# Design review: a minibinder for a *Francisella* iron-trafficking protein

The starting design was a two-helix, 71-residue minibinder lying across the helices and loops of the probable Fe(2+)-trafficking protein from *Francisella tularensis* subsp. *holarctica*. All structures and binding effects here came from computation, not measurement.

Target sequence: MTKVFCKKYHQELDAIPFQPLPGELGKKIHNEISNKAWQAWLAHQTILINEYRLNLIEPKAKEFLKEEMYKFLFEGKEEKPEQFSEI

Starting design: MDEETIDIIITAIEIVLYIIQYFLWAIMDDDDDDGDLSDEEKARLIERALRMQEDALEAKRKFERLKKKKD

Computed backbone of the complex, before any changes:
């Protein structure tokens, strides 16, 4: 299992096993983001798509999703799973 | 079901999620309008991929809960 120093969690964690999306952003994510962070983003992405009713054919929806991905993974937008009430 | 089997299942689900995401972004980044896929075909593929992702995430949460019950 390959390790990366995850920029979201600031610790060495299991890497994403292969490049998660094409292009330069995908390479950056693969090199700098852990599997744990990527899986958390997928849960957040689903929420965003459903809450904003995104139609991903539209260029604006694609741009919005890409911007939110970058913010979530690299800019420390707060993901608060443990700070919400325990279910 | 033992913890090792649960871990294998969770790993398999995560692999499915990686494949879905790569496919989804490849479709969304396709600026080629040469006629291989219409916008309606792309929309259908995207919708199916998103449904599969939601189902996979739900299944993963269920197996993660099973793992925590083993304390």
């Amino acid at each position: 299992m390959t390790k990366v120093f995850c920029k979201k969690y600031h610790q060495e964690l299991d890497a994403i096993p292969f490049q998660p999306l094409p292009g330069e952003l995908g390479k950056k994510i693969h090199n700098e983001i852990s599997n744990k962070a990527w899986q958390a983003w997928l849960a957040h992405q689903t929420i965003l798509i459903n809450e904003y009713r995104l139609n991903l054919i539209e260029p604006k929806a694609k741009e919005f999703l890409k911007e939110e991905m970058y913010k979530f993974l690299f800019e420390g937008k707060e993901e608060k799973p443990e700070q919400f009430s325990e279910i | 079901m033992d913890e090792e089997t649960i871990d294998i299942i969770i790993t398999a689900i995560e692999i499915v999620l990686y494949i879905i995401q790569y496919f989804l972004w490849a479709i969304m980044d396709d600026d080629d309008d040469d006629g291989d896929l219409s916008d309606e075909e792309k929309a259908r593929l995207i919708e199916r991929a998103l449904r599969m992702q939601e189902d996979a995430l739900e299944a993963k949460r269920k197996f993660e809960r099973l793992k925590k019950k083993k304390d």

Along the binder's first helix, Y18 and Y22 lay against the target's I16–P22 loop, while E14 and Q21 hydrogen-bonded to target N35 and Q45, respectively. Binder W25 sat among target L21, L65, K66 and M69. From the second helix, I46 and L50 covered a hydrophobic patch formed by target I49, L56 and I57. Each round made swaps in the parent, the best design up to that point.

## Round 1: Q21N

The Q21N variant was predicted to associate about as readily as the parent, which was kept. The shorter amide left target W38 but still touched L42 and hydrogen-bonded to Q45. Target Q45 also exchanged a bond with binder Q53 for one with binder W25.

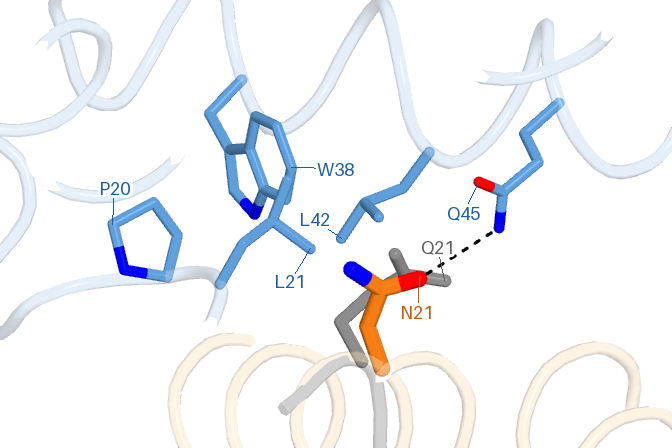
Q21N near target W38, L42 and Q45, with the old side chain gray, the new one orange and target residues blue. The close-ups each come from a single predicted structure, whose polar contacts are dashed; the description keeps to bonds found in a majority of the models.

## Round 2: L17F+I46E+E54M

L17F+I46E+E54M was modelled as a far weaker binder and dropped. The original residues had touched target L42, L56, I57, T46 and N50, but the variant could not be placed reliably. A carboxylate beside target L56 and I57 may have been costly, though no swap could be singled out.

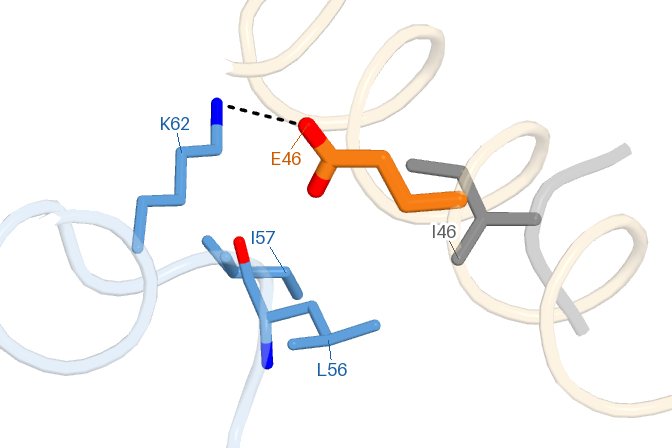
I46E with target L56, I57 and K62.

## Round 3: D31P

The predicted effect of D31P on binding was neutral, and the parent stood. Neither aspartate nor proline made lasting contact with the target.

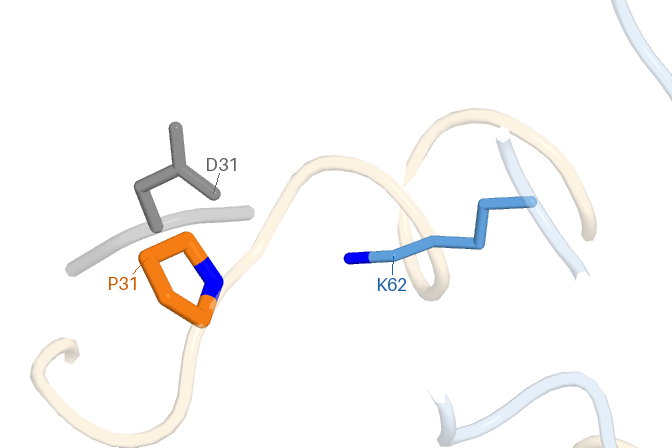
D31P with target K62.

## Round 4: Q21L

With Q21L, predicted binding deteriorated sharply, and the swap was discarded. Leucine still lay against target W38 and L42 but could not hydrogen-bond to Q45, and binder L24, E54 and L57 also lost contacts. Since asparagine had been tolerated, the amide apparently mattered more than side-chain length.

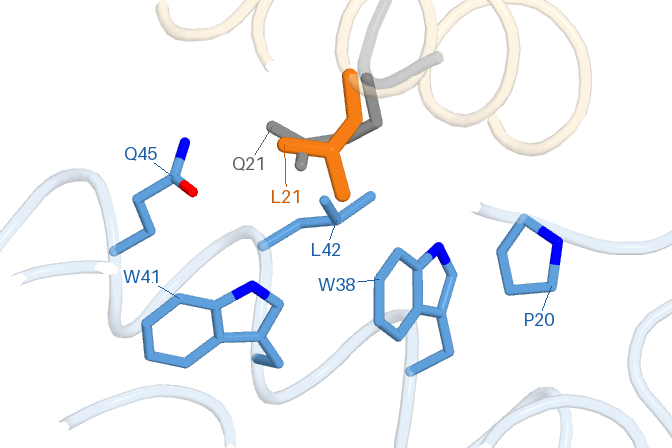
Q21L with target W38, W41, L42 and Q45.

## Round 5: Y18T

Y18T was judged better in computed binding and became the parent. Tyrosine had spread over target I16, P17, F18 and W38 and bonded to N35. Threonine instead nestled against target F18 and P20 and hydrogen-bonded to W38 and Q39.

Binder I19 also reached target F18, and binder E14 gained a backbone hydrogen bond with target Q39, although binder L17, L57 and K60 lost contacts. The smaller side chain may have let the first helix settle closer.

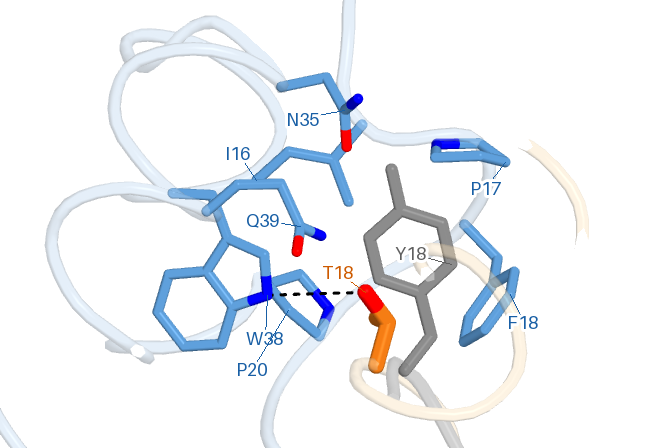
Y18T with target F18, P20, N35, W38 and Q39.

## Round 6: I6V

The I6V variant was expected to associate as readily as the parent and was not kept. Neither side chain engaged the target steadily.

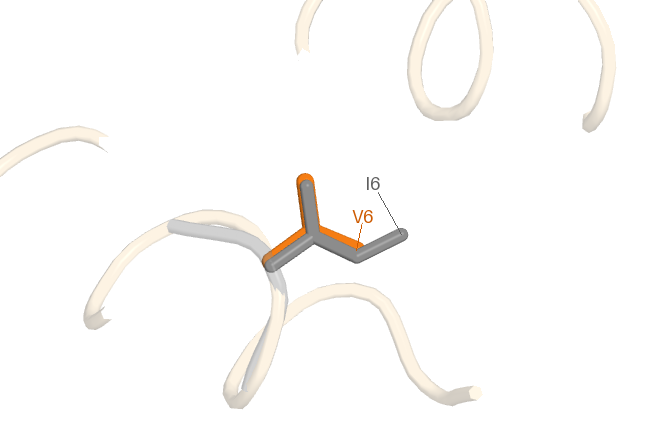
I6V, with no target residue close enough to draw.

## Round 7: Q53L+E54S+K60R

Q53L+E54S+K60R was modelled as an equivalent binder, so the parent stayed. Hydrogen bonds from the second helix to target Q45, T46 and N50 disappeared, as did binder T18's bond to target W38, and the arginine found no steady partner. Those bonds may have gained little over bonding to water.

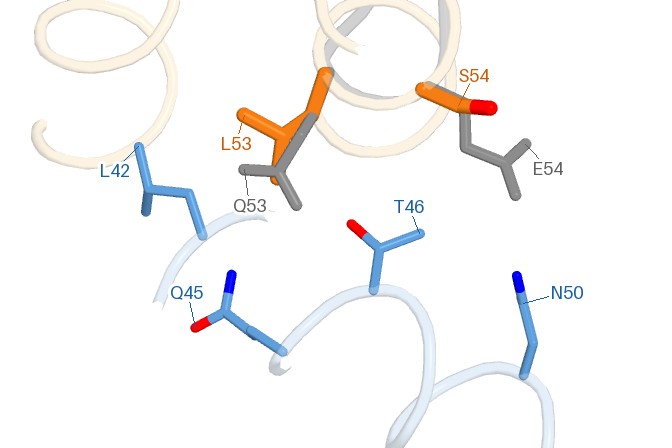
Q53L+E54S with target L42, Q45, T46 and N50.

## Round 8: M28Q+I46W

The computed effect of M28Q+I46W on binding was negative, and both were dropped. Glutamine kept the backbone bond to target K62 but left L56, while tryptophan traded target I57 for L65. Binder L24 also lost target L56. Poorer coverage of this hydrophobic patch was a plausible cause.

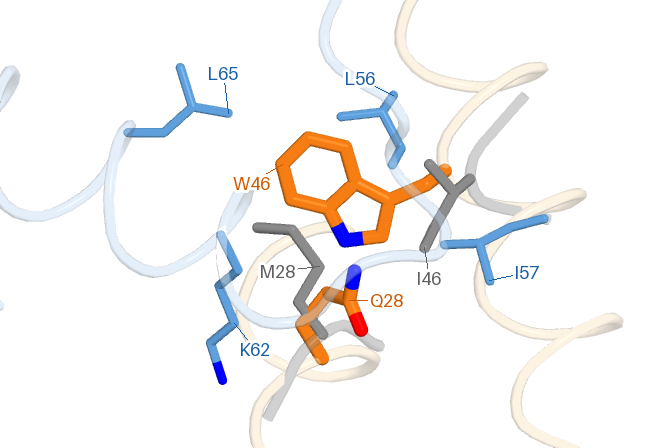
M28Q+I46W with target L56, I57, K62 and L65.

## Round 9: I15E+Y22T

With I15E+Y22T, predicted binding persisted about unchanged, and the parent remained. Binder position 15 only grazed target P17 and F18 either way. Threonine replaced tyrosine's packing along target Q19–P22 with hydrogen bonding to the P20 backbone, perhaps an even trade.

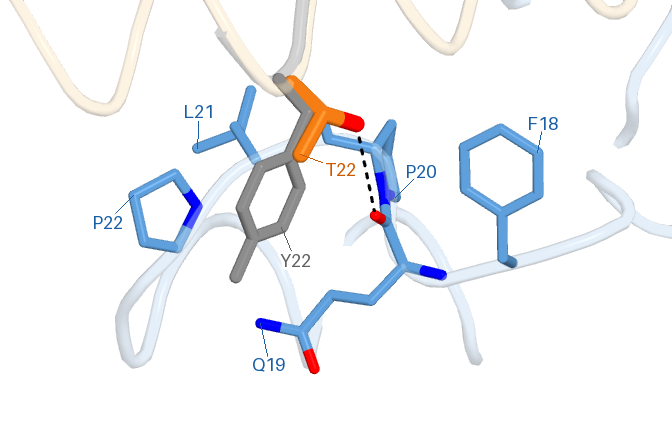
Y22T with the target's F18–P22 loop.

## Round 10: D29N

D29N was judged equivalent in computed binding and was not adopted. Removing the charge broke a salt bridge to target K62, suggesting that this pairing contributed little.

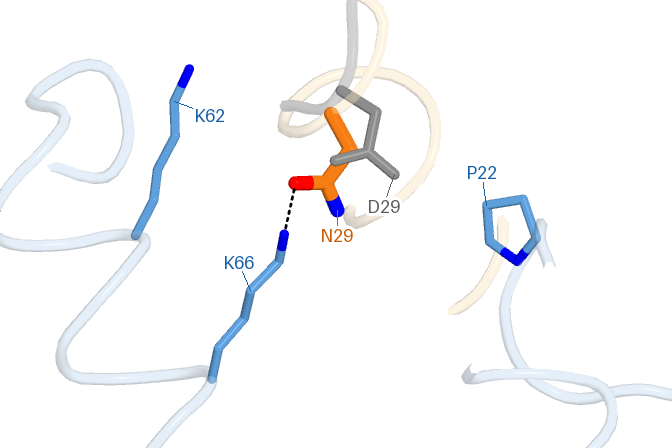
D29N with target P22, K62 and K66.

## Round 11: L17I+Q21M+I46V

The L17I+Q21M+I46V variant was predicted to associate less readily and was set aside. Isoleucine packed against target L42, and methionine added target L21 but lost the hydrogen bond to Q45. Valine no longer reached target I57. The missing amide echoed Q21L, although the swaps' effects could not be separated.

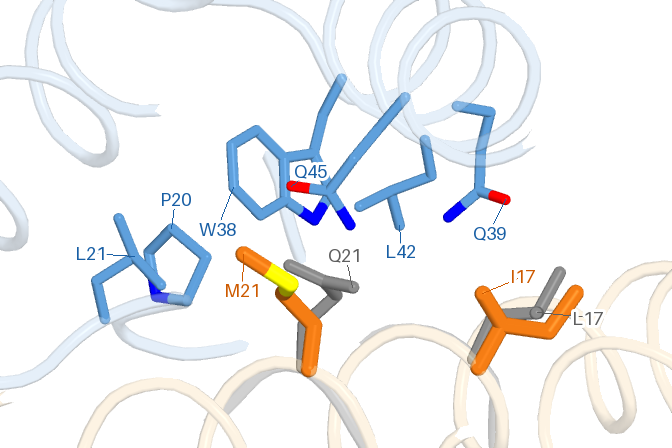
L17I+Q21M with target L21, W38, Q39, L42 and Q45.

## Round 12: Y22V+A26Y+L50W

Y22V+A26Y+L50W was modelled as a weaker binder and discarded. Valine covered less of the target loop, and the new tyrosine only brushed target P22. Tryptophan extended onto target Q45 and T46, but binder L24 and K42 lost target L56 and I57, respectively. Its bulk may have disturbed the neighbouring packing.

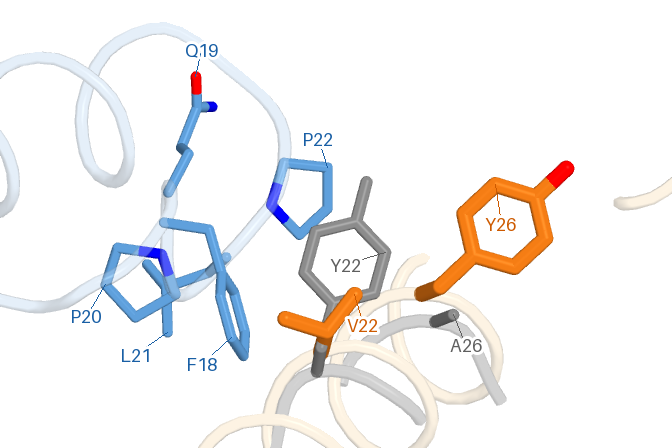
Y22V+A26Y with the target's F18–P22 loop.

## Round 13: E14M+L17I+D39M

The predicted effect of E14M+L17I+D39M on binding was strongly negative, and the parent stood. Binder M14 still touched target Q39, but the hydrogen bonds with N35 and Q39 were gone. The other swaps added packing against target L42 and I57, leaving lost polar contacts as the likeliest explanation.

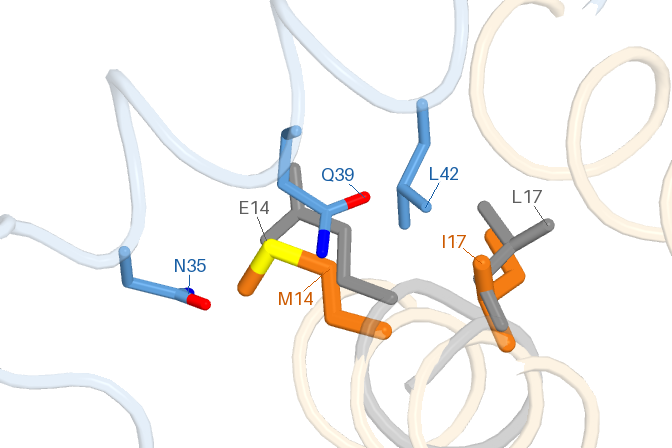
E14M+L17I with target N35, Q39 and L42.

## Round 14: I15N+Q21N+D29N

With I15N+Q21N+D29N, predicted binding improved, and all three swaps were carried forward. Binder N15 stayed peripheral, N21 kept the bond to target Q45, and N29 gave up the salt bridge to target K62. Binder W25 gained a hydrogen bond to target Q45, and binder T18 packed against target W38.

Q21N and D29N had each been neutral in earlier parents, and I15N was not tested alone, so the gain could be assigned only to the combination.

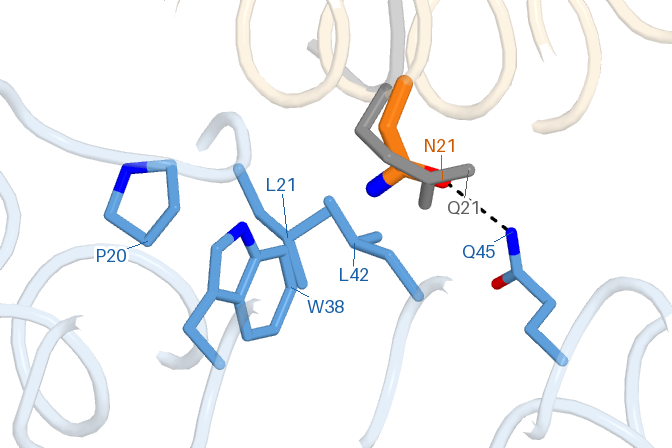
Q21N with target W38, L42 and Q45.

## Round 15: K62R

K62R, on the binder's second helix, was judged equivalent in computed binding and was not kept. It preserved the charge at a position with no stable target contact.

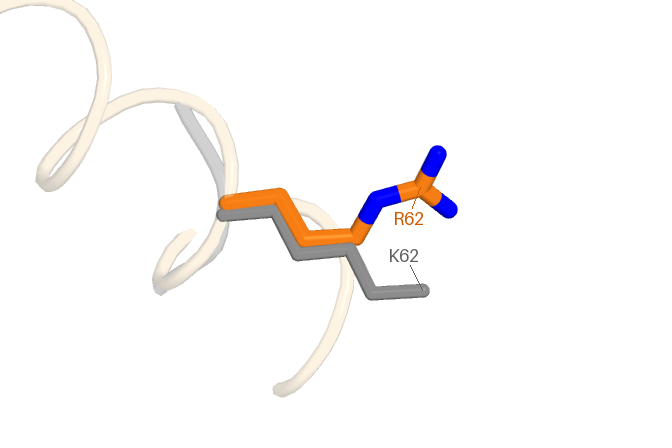
Binder K62R, with no target residue close enough to draw.

## Round 16: Y22E+L24M

The Y22E+L24M variant was expected to associate about as readily as the parent, which stayed. Methionine maintained contact with target L56, while glutamate gave up most of the packing along target Q19–P22. As in round 9, the aromatic ring appeared dispensable.

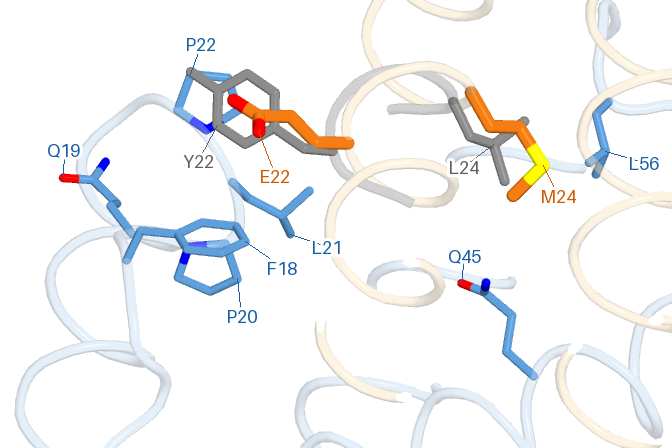
Y22E+L24M with target F18–P22, Q45 and L56.

## Round 17: T18R+N21M

T18R+N21M was modelled as a weaker binder and dropped. Arginine reached target I16, P17, F18 and N35, much as the original tyrosine had, and lost threonine's bonds to W38 and Q39. Methionine again touched target Q45 without bonding to it. Broader packing apparently could not replace the short polar side chains.

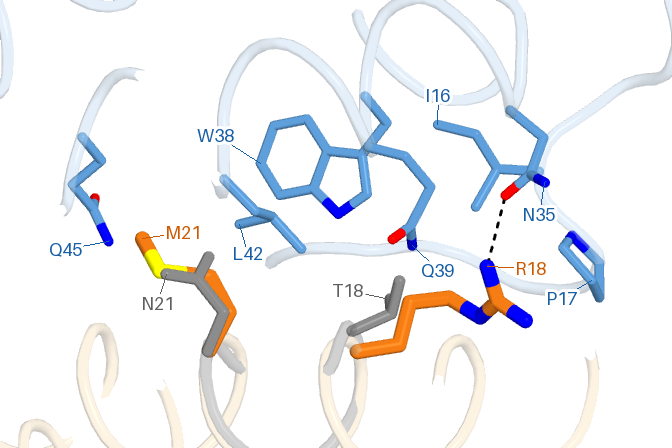
T18R+N21M with target I16, P17, N35, W38, Q39 and Q45.

## Round 18: E14V+L24I

The computed effect of E14V+L24I on binding was strongly negative, and neither was kept. Valine touched target P17 and Q39 but lost the hydrogen bonds with N35 and Q39, and binder T18's bond to Q39 also broke. Isoleucine only skimmed target L56, which binder L50 lost too. The result resembled round 13, although either site could have contributed.

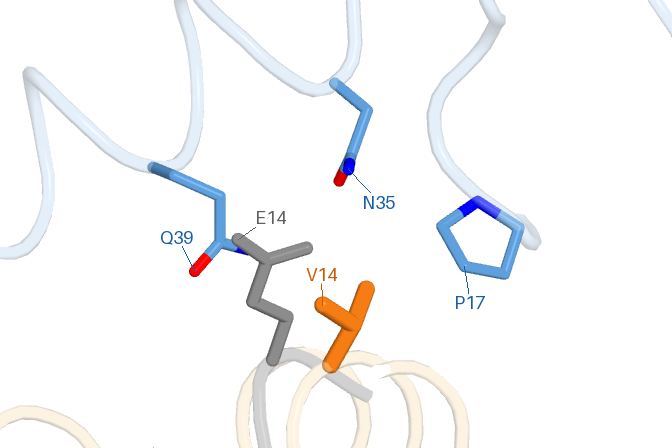
E14V with target P17, N35 and Q39.

## Round 19: D31V+K42G

With D31V+K42G, predicted binding improved, and both swaps were adopted. In this parent, binder D31 had formed a salt bridge with target K62; valine instead lay against target I57. Binder position 42 only grazed I57 before and after. Binder W25, D32 and D39 gained packing against target K62, P59 and I57, respectively. A nonpolar partner for I57 and the room freed by removing lysine may together have tightened the fit.

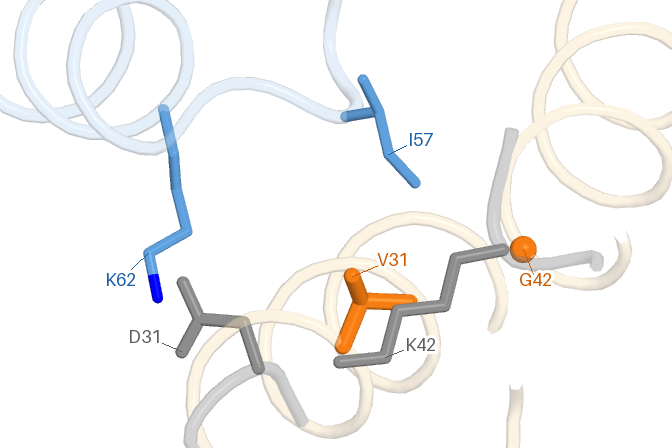
D31V+K42G with target I57 and K62.

## Final design: I15N+Y18T+Q21N+D29N+D31V+K42G

The round 19 variant was the best overall, with a confidently modelled interface and far better predicted binding than the start. In this model, binder N29 hydrogen-bonded to target K62, and binder D32 formed a salt bridge with it.

Final sequence: MDEETIDIIITAIENVLTIINYFLWAIMNDVDDDGDLSDEEGARLIERALRMQEDALEAKRKFERLKKKKD

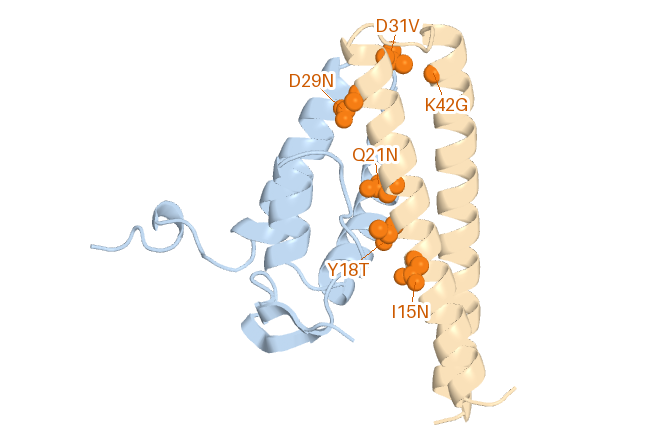
The final complex, with the target pale blue, the binder pale orange and side chains changed from the start as orange spheres.

## What this target wants from a binder

The predictions favored polar side chains facing target N35, W38, Q39 and Q45: glutamate at binder position 14, threonine at 18, and an amide at 21. The evidence for 18 and 21 included single swaps, whereas that for 14 came only from combinations.

They also favored aliphatic coverage of target I49, L56 and I57, supplied by binder L24, M28, V31, I46 and L50. Binder W25 bridged the target's L21 loop and its K62–M69 helix, but was never swapped, so its importance was inferred from contacts alone.

Every variant with a hydrophobic residue at binder position 14 or 21 had weaker predicted binding. So did the combinations with arginine at 18, tryptophan at 50 or any replacement of I46. Binder positions 22, 29, 53 and 54 appeared more forgiving, each giving up contacts in at least one variant without a predicted cost.